Q: The target is a TetR-family transcriptional regulator from Acidaminobacter.

Target sequence: MEIQTNKRVPRGARTKKKIFDAAIELIKTKGYQNVTIDEICAACNVTKGAFYYHFSTKESVIEQIHLDTDQIVERKIAQLLKMPPSLKIFQDMSYFYGEITVERGVEVMRHKLHSSLDSDPLSGGYHNFFDPEKRPVLKLFKSIFQEIQKNGEVIQEVTFEYFFRHLIITYNGVVLDWCCSDGSYDLPSEIEMATQRYLKSFQTKYQD

Starting binder sequence: RKKKKSGDDDDDDDEDDILNEILFDILEILVKILSDSSFFRVLQYLAQNFDDLEEVVHFGVSLLARSEN

Modelled complex:
């Protein structure tokens, strides 16, 4: 997954992506504790110097899973722009995020959740997750949300920040449960159902 | 135009690459001039009216996400 133009993609971004993909695949197949930085570098044919230029530690690769996911999501958003904005976009995106999560696998996602719980909030895990400068995709979701609210589908009292935070809480709760179950059920479908109920709470036509 | 190569038509591949680069340059200008809302609508227009601009629309989405407006 990449931006798709060689001329417009910085060389460092392509190298970072190669290192990230190699690390995630090794972690998926061997487990986090069994993967070394030397193995990652060998798998993608880069030096340790190149690794450390992009990632301060092996843990920092895990901390950046959401940024890699965001790039995949940017291409999906580009495809969804063929349709008028509606809450269905957020429902479809929730399903798509579930598909990506399954593809990464339970082992990777368990460690990501564990790392999130152990992170110092001041070093940026939690705060970075909601910071548009750290997650550019948030600006895209906000743009979509503003159009949906302007069209009257969503109640006017709700901010994007409140809407999005609670959508993410719902998603992460299901992913946690799925990881605890050792990936035993159809995650994309479960996320879609959970978020559908949450999305209804914001729809103008369902306010009583 | 079909996506095929022939020995005498190497310029067609270069011409398509040149056209995409021009569109990328235009989008880089527009993202700095337009509000986020207006730029978003430009991307919607391109997506809805041209089947062969997926890379251009994707590039524009990436620009919008990172715009300072």
């Amino acid at each position: 997954m990449e931006i798709q133009t060689n001329k417009r993609v910085p060389r460092g971004a392509r190298t970072k992506k190669k290192i990230f993909d190699a690390a995630i695949e090794l972690i998926k197949t061997k487990g986090y504790q069994n993967v070394t930085i030397d193995e990652i570098c060998a798998a993608c044919n880069v030096t340790k110097g190149a690794f450390y230029y992009h990632f301060s530690t092996k843990e920092s690769v895990i901390e950046q899973i959401h940024l890699d996911t965001d790039q995949i999501v940017e291409r999906k958003i580009a495809q969804l722009l063929k349709m008028p904005p509606s809450l269905k976009i957020f429902q479809d995106m929730s399903y798509f995020y579930g598909e990506i999560t399954v593809e990464r696998g339970v082992e990777v996602m368990r460690h990501k959740l564990h790392s999130s719980l152990d992170s110092d909030p001041l070093s940026g895990g939690y705060h970075n997750f909601f910071d548009p400068e750290k997650r550019p995709v948030l600006k895209l979701f906000k743009s979509i949300f503003q159009e949906i609210q302007k069209n009257g589908e969503v109640i006017q009292e709700v901010t994007f920040e409140y809407f999005f935070r609670h959508l993410i809480i719902t998603y992460n709760g299901v992913v946690l449960d799925w990881c605890c179950s050792d990936g035993s059920y159809d995650l994309p479908s479960e996320i879609e159902m959970a978020t559908q109920r949450y999305l209804k709470s914001f729809q103008t036509k369902y306010q009583d | 135009r079909k996506k095929k190569k022939s020995g005498d038509d190497d310029d067609d591949d270069d011409e398509d690459d040149i056209l995409n680069e021009i569109l990328f340059d235009i989008l880089e200008i527009l993202v700095k001039i337009l509000s986020d809302s207006s730029f978003f609508r430009v991307l919607q227009y391109l997506a809805q009216n041209f089947d062969d601009l997926e890379e251009v629309v994707h590039f524009g989405v990436s620009l919008l996400a990172r715009s300072e407006n």

A: Every structure and binding verdict here comes from computation rather than measurement.

Q: The first variant is F24W+D36H+Q44N. Binder F24 rests on target R8, D36 pairs with target K139, and Q44 lies against target L81. Can it out-bind the starting design in the predictions?

A: No, it roughly ties, so the start remains the incumbent. W24 shifts to target T5, and H36 touches K139 without a salt bridge. N44 hydrogen-bonds to L81's backbone while binder Q48 stops doing so, perhaps an even trade.

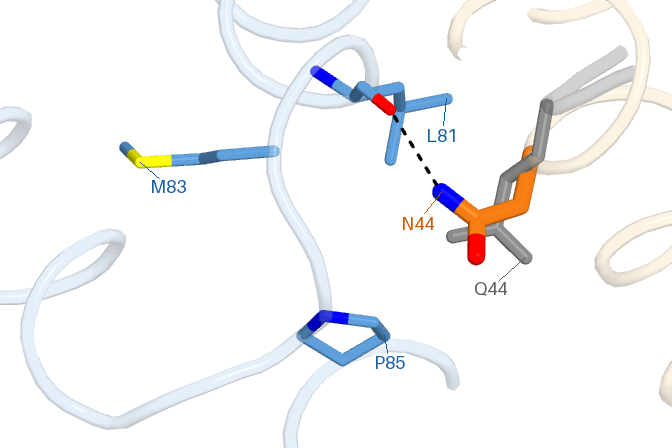
Q44N near target L81, M83 and P85, with the old side chain gray, the new orange and target residues blue. Only one of the repeated predictions is pictured each time, with dashes for its possible hydrogen bonds; a bond that most other predictions lack is treated as absent in the text.

Q: Next is S6F+V61L. Loop residue S6 has no stable partner, while V61, in helix 3, meets target E74, A78 and L140. What is the predicted consequence?

A: Improvement. It is large, and this becomes the incumbent. L61 contacts target I77, A78, L81 and L140, and binder E54 gains contact with target Q79. F6 finds no partner, so the likelier cause is the longer leucine filling a hydrophobic patch, though neither swap is tested alone.

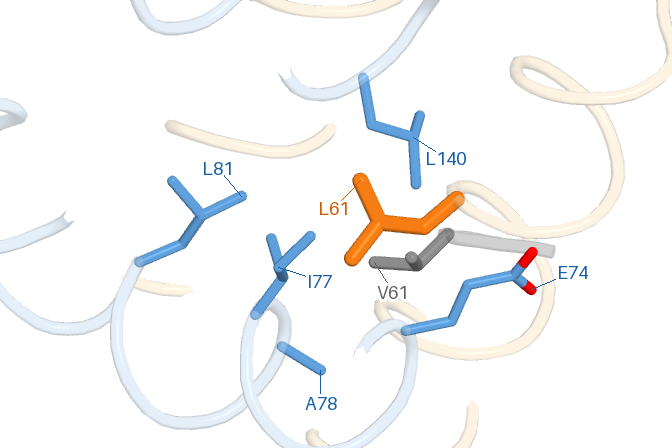
V61L among target E74, I77, A78, L81 and L140.

Q: In D11A+F24K+R66Y, D11 has no regular partner, F24 rests on target R8, and R66 pairs with target E74 and touches P136. How would modelled engagement change?

A: It weakens sharply, leaving no reliable placement. Lysine may repel R8, and tyrosine cannot form the salt bridge to E74.

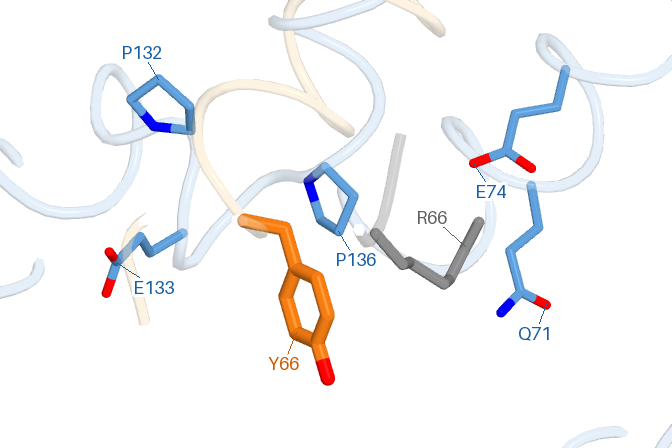
R66Y overlaid on the earlier pose, near target E74 and P136.

Q: Take D25M+V57E+A65K. D25 pairs with target R8, V57 touches target A78, and A65 sits against target P136 and L140. I need predicted binding at least as good as the incumbent's. Does this clear that bar?

A: No, it falls far short, with no dependable docking. It removes a charge pair and puts charges against nonpolar surface, either of which could be costly.

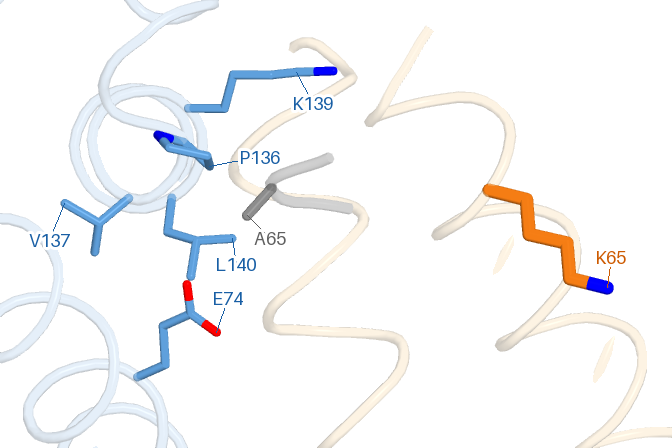
A65K overlaid on the earlier pose, near target P136, K139 and L140.

Q: With E28D+E55D+R66Y, three salt bridges are involved: E28 to target R8, E55 to target R75 and R66 to target E74. Is predicted binding impaired?

A: Yes, severely. D55 keeps its bridge, but D28 loses R8, perhaps for lack of reach, and Y66 retains only target P136. Binder H58 also loses its hydrogen bond to R75. Keeping the charge may not suffice when a side chain shortens.

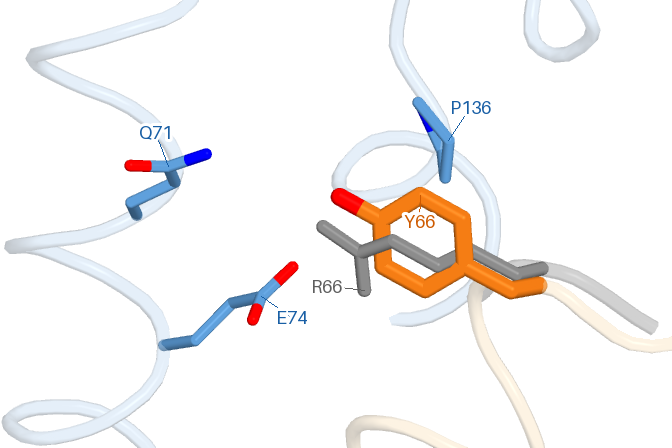
R66Y beside target Q71, E74 and P136.

Q: In F40Y+Q48F+F59V, helix 2's F40 lies against target L81, S143, I144 and E147, Q48 against target K82, and F59 against target R8. Is modelled binding tighter, looser or the same?

A: Much looser. Y40 keeps the same neighbors, F48 only grazes L81 and K82, and V59 loses R8. The thinner packing may be responsible, though a cost from tyrosine's hydroxyl cannot be excluded.

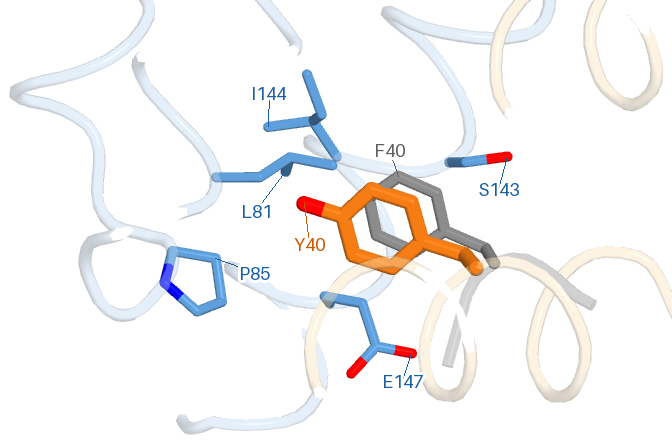
F40Y against target L81, S143, I144 and E147.

Q: F40M+E55M replaces that same ring, and the acid paired with target R75. Is it predicted to out-bind the incumbent?

A: No, it falls well short. M40 holds only target L81, suggesting a ring covers this surface better. M55 has no partner. Binder E54 switches from target K82 to R75, and binder H58 loses its hydrogen bond there.

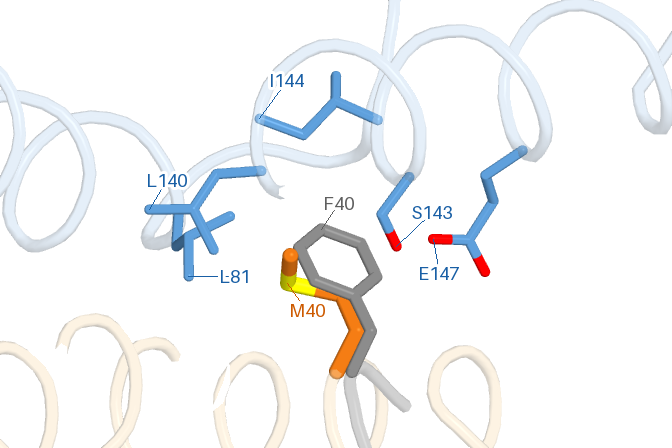
F40M near target L81, S143, I144 and E147.

Q: E21Q+R66K alters E21, paired with target R8, and R66, which holds target E74 and P136. A verdict on the computed effect?

A: Decline. Q21 moves to target Q4, and K66 makes no lasting contact, although binder S62 gains a hydrogen bond to E74. The two lost salt bridges probably explain this plain drop; lysine seems unable to mimic arginine's broad, forked tip.

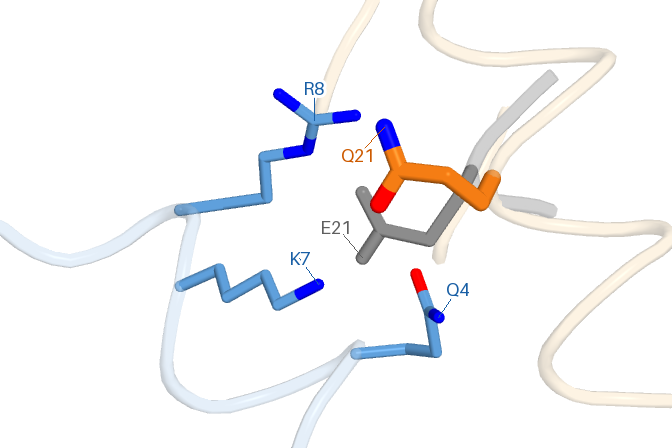
E21Q near target Q4, K7 and R8.

Q: Consider H58F+L61V. H58 lies against target E74 and R75, hydrogen-bonding to the latter, and L61 fills the patch around target I77 and L81. What happens to predicted engagement?

A: It plainly weakens. F58 keeps both neighbors but cannot make that hydrogen bond. V61 gives up I77 and L81, and binder E54 releases target Q79. This fits leucine's apparent advantage, though both swaps may contribute.

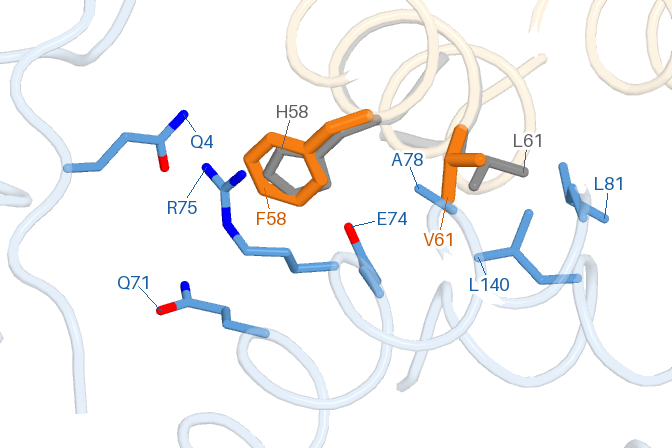
L61V and H58F near target E74, R75, A78, L81 and L140.

Q: In A47E+D51Y+A65K, A47 touches target L81, loop residue D51 brushes target K82, and A65 meets target P136 and L140. Is it expected at least to match the incumbent?

A: No, it misses badly, and no trustworthy complex emerges. Both alanines face nonpolar side chains, where long charged replacements probably fit poorly.

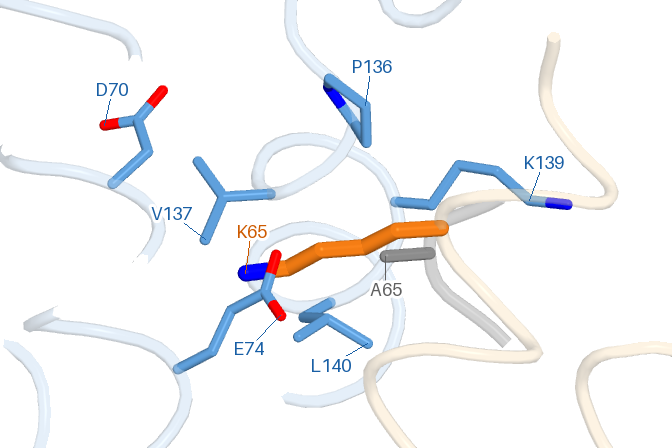
A65K overlaid on the earlier pose, near target E74, P136 and L140.

Q: E28D+E55V changes the acids paired with target R8 and R75, respectively. Does it impair modelled binding?

A: Yes, heavily, and the binder's position becomes uncertain. Valine cannot pair with R75, and aspartate has already lost R8 in another variant, so both anchors may be gone.

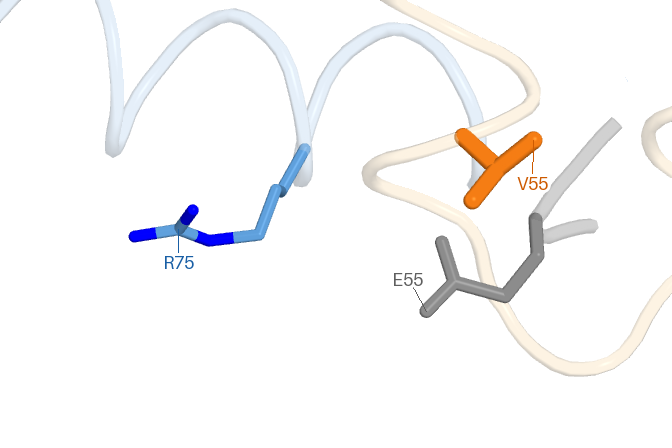
E55V beside target R75.

Q: Now K3E+E54K+S67H. K3 has no fixed partner, E54 hydrogen-bonds to target Q79 and pairs with K82, and S67 makes a backbone hydrogen bond to target K139. What is the predicted verdict?

A: Far looser. E3 stays unengaged, and H67 keeps the backbone bond. K54 merely skims target A78, while binder D51 takes over K82. Putting a positive charge between target R75 and K82 is the likeliest problem.

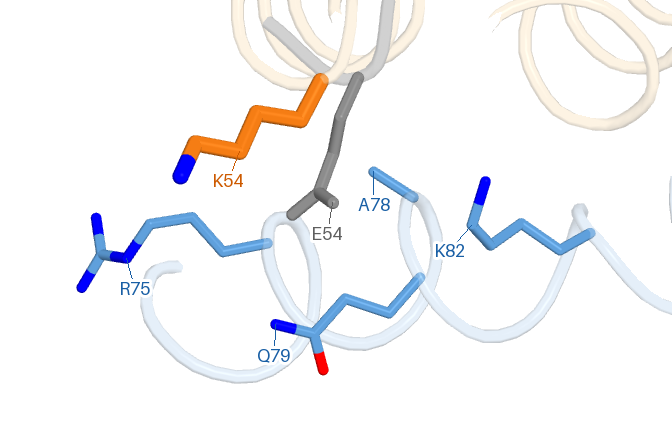
E54K among target R75, A78, Q79 and K82.

Q: In L61W+A65F, both old residues touch target L140, with L61 also meeting I77, A78 and L81, and A65 meeting P136. Can it beat the incumbent in the predictions?

A: No, it falls far behind, without a credible binding mode. Two bulky rings probably overfill the space between helix 3 and the target.

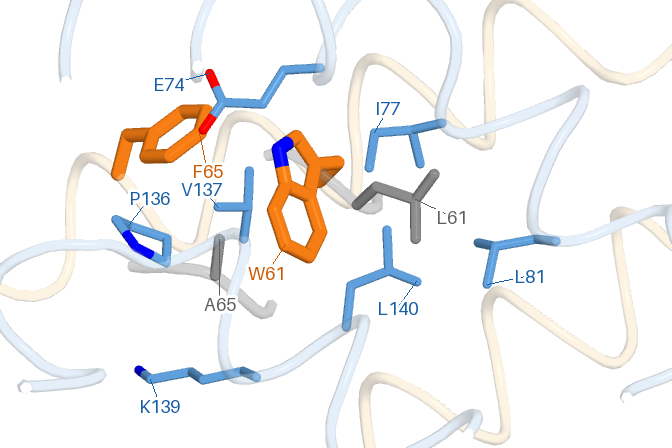
L61W and A65F near target I77, L81, P136 and L140.

Q: Q44T+Q48F changes two helix 2 glutamines, which in the incumbent touch target P85 and K82, respectively. Your prediction?

A: Decline. It is steep, with no convincing placement, so contacts cannot explain it. Threonine's branching may strain the helix, and Q48F also appears in an earlier poorly ranked variant.

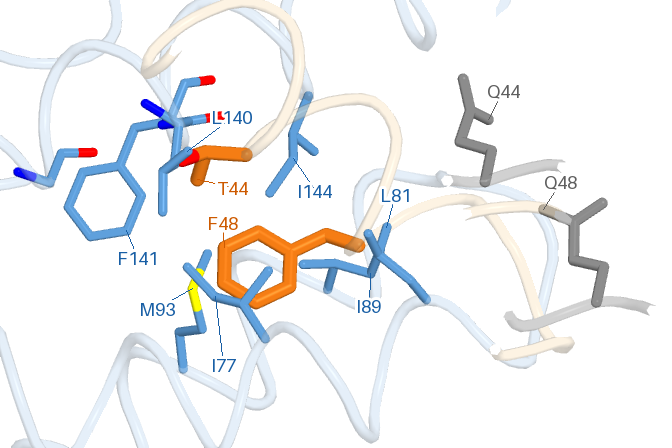
Q48F and Q44T overlaid on the earlier pose, with target I77, L81, L140 and I144.

Q: In F24Y+E28Y+R66K, F24 and E28 both engage target R8, while R66 holds target E74 and P136. How does computed engagement respond?

A: It weakens greatly. Y24 slides to target K7, Y28 has no partner, and K66 hardly reaches P136. Binder S62 again bonds to E74, apparently too little to offset two lost salt bridges.

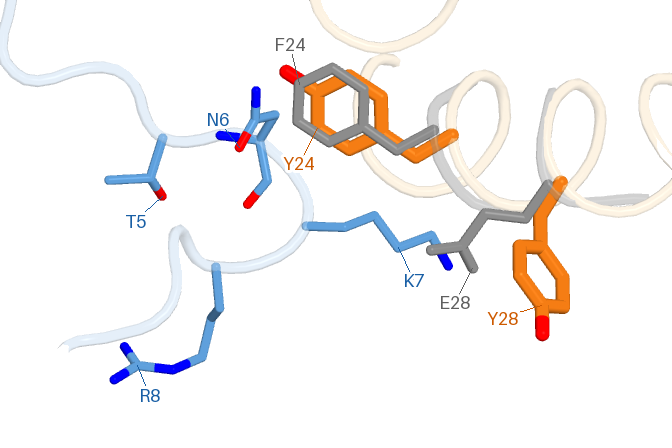
F24Y and E28Y near target T5, N6, K7 and R8.

Q: For E28L+A47M+E55K, the glutamates pair with target R8 and R75, and A47 touches target L81. Does predicted binding reach the incumbent's level?

A: No, it is far below, with no reliable arrangement. Leucine cannot pair with R8, lysine likely repels R75, and methionine may crowd L81.

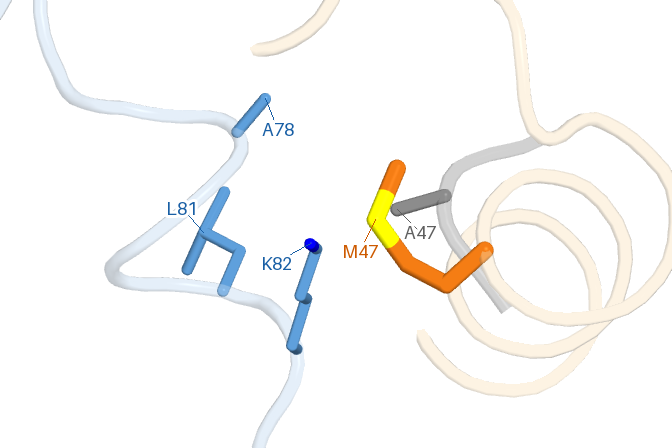
A47M near target A78, L81 and K82.

Q: In D36G+R41V+V57A, D36 pairs with target K139, R41 pairs with target E147 near the like-charged K150, and V57 touches target A78. Does predicted binding suffer?

A: Yes, greatly. G36 loses its partner, V41 and A57 scarcely reach theirs, and binder A65 gains a backbone hydrogen bond to K139. Losing D36's bridge was tolerated in the first variant, so the other losses, or glycine loosening helix 2, may matter more.

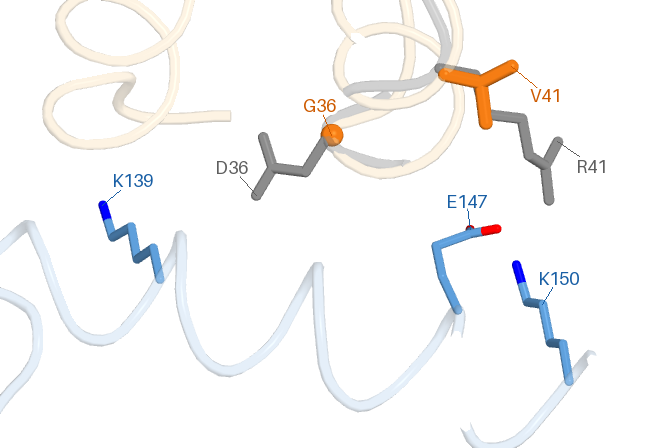
R41V and D36G near target K139, E147 and K150.

Q: In Q44L+F59H+S62H, Q44 touches target P85, F59 rests on target R8, and S62 brushes target E74. Is modelled binding tighter, looser or unchanged?

A: Plainly tighter, making this the incumbent. L44 spans target L81, P85 and E147, H59 keeps R8, and H62 hydrogen-bonds to E74. Broader packing and the added bond plausibly help, but their shares are unknown.

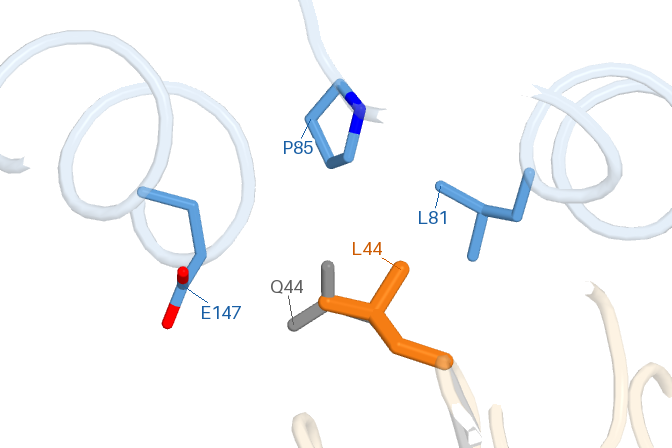
Q44L against target L81, P85 and E147.

Q: Which design comes out best overall?

A: That one, carrying S6F+V61L and Q44L+F59H+S62H. It is predicted to bind far better than the start.

Final binder sequence: RKKKKFGDDDDDDDEDDILNEILFDILEILVKILSDSSFFRVLLYLAQNFDDLEEVVHHGLHLLARSEN

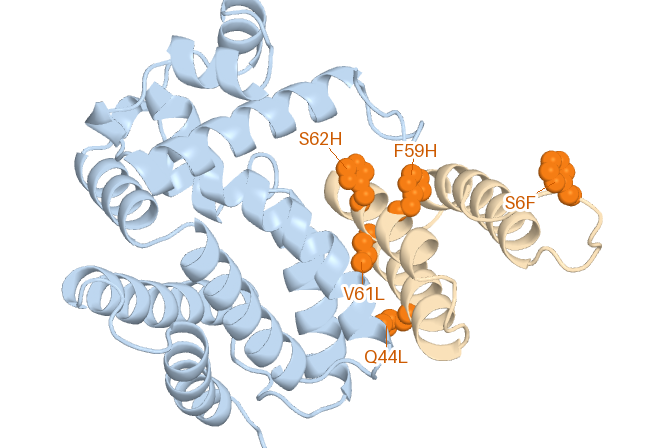
The final complex, with the target pale blue, the binder pale orange and side chains that differ from the start as orange spheres.

Q: What does this target want from a binder?

A: The predictions favor a snug hydrophobic center around target I77, A78, L81 and L140. On the binder, that means phenylalanine at 40, leucines at 44, 61 and 64, valine at 57, and small alanines at 47 and 65.

Around it, they favor complementary polar groups. Binder E21, D25 and E28 pair with target R8, with rings at 24 and 59 alongside. Binder E54 and E55 meet target K82 and R75, while R41 and R66 meet target E147 and E74. Histidines at 58 and 62 hydrogen-bond to target R75 and E74.

They disfavor charges or large rings in the center, shortening or neutralizing E28 and E55, reversing the charge at 54, and replacing R66, even with lysine. Because the swaps come in groups, each single-position preference remains an inference.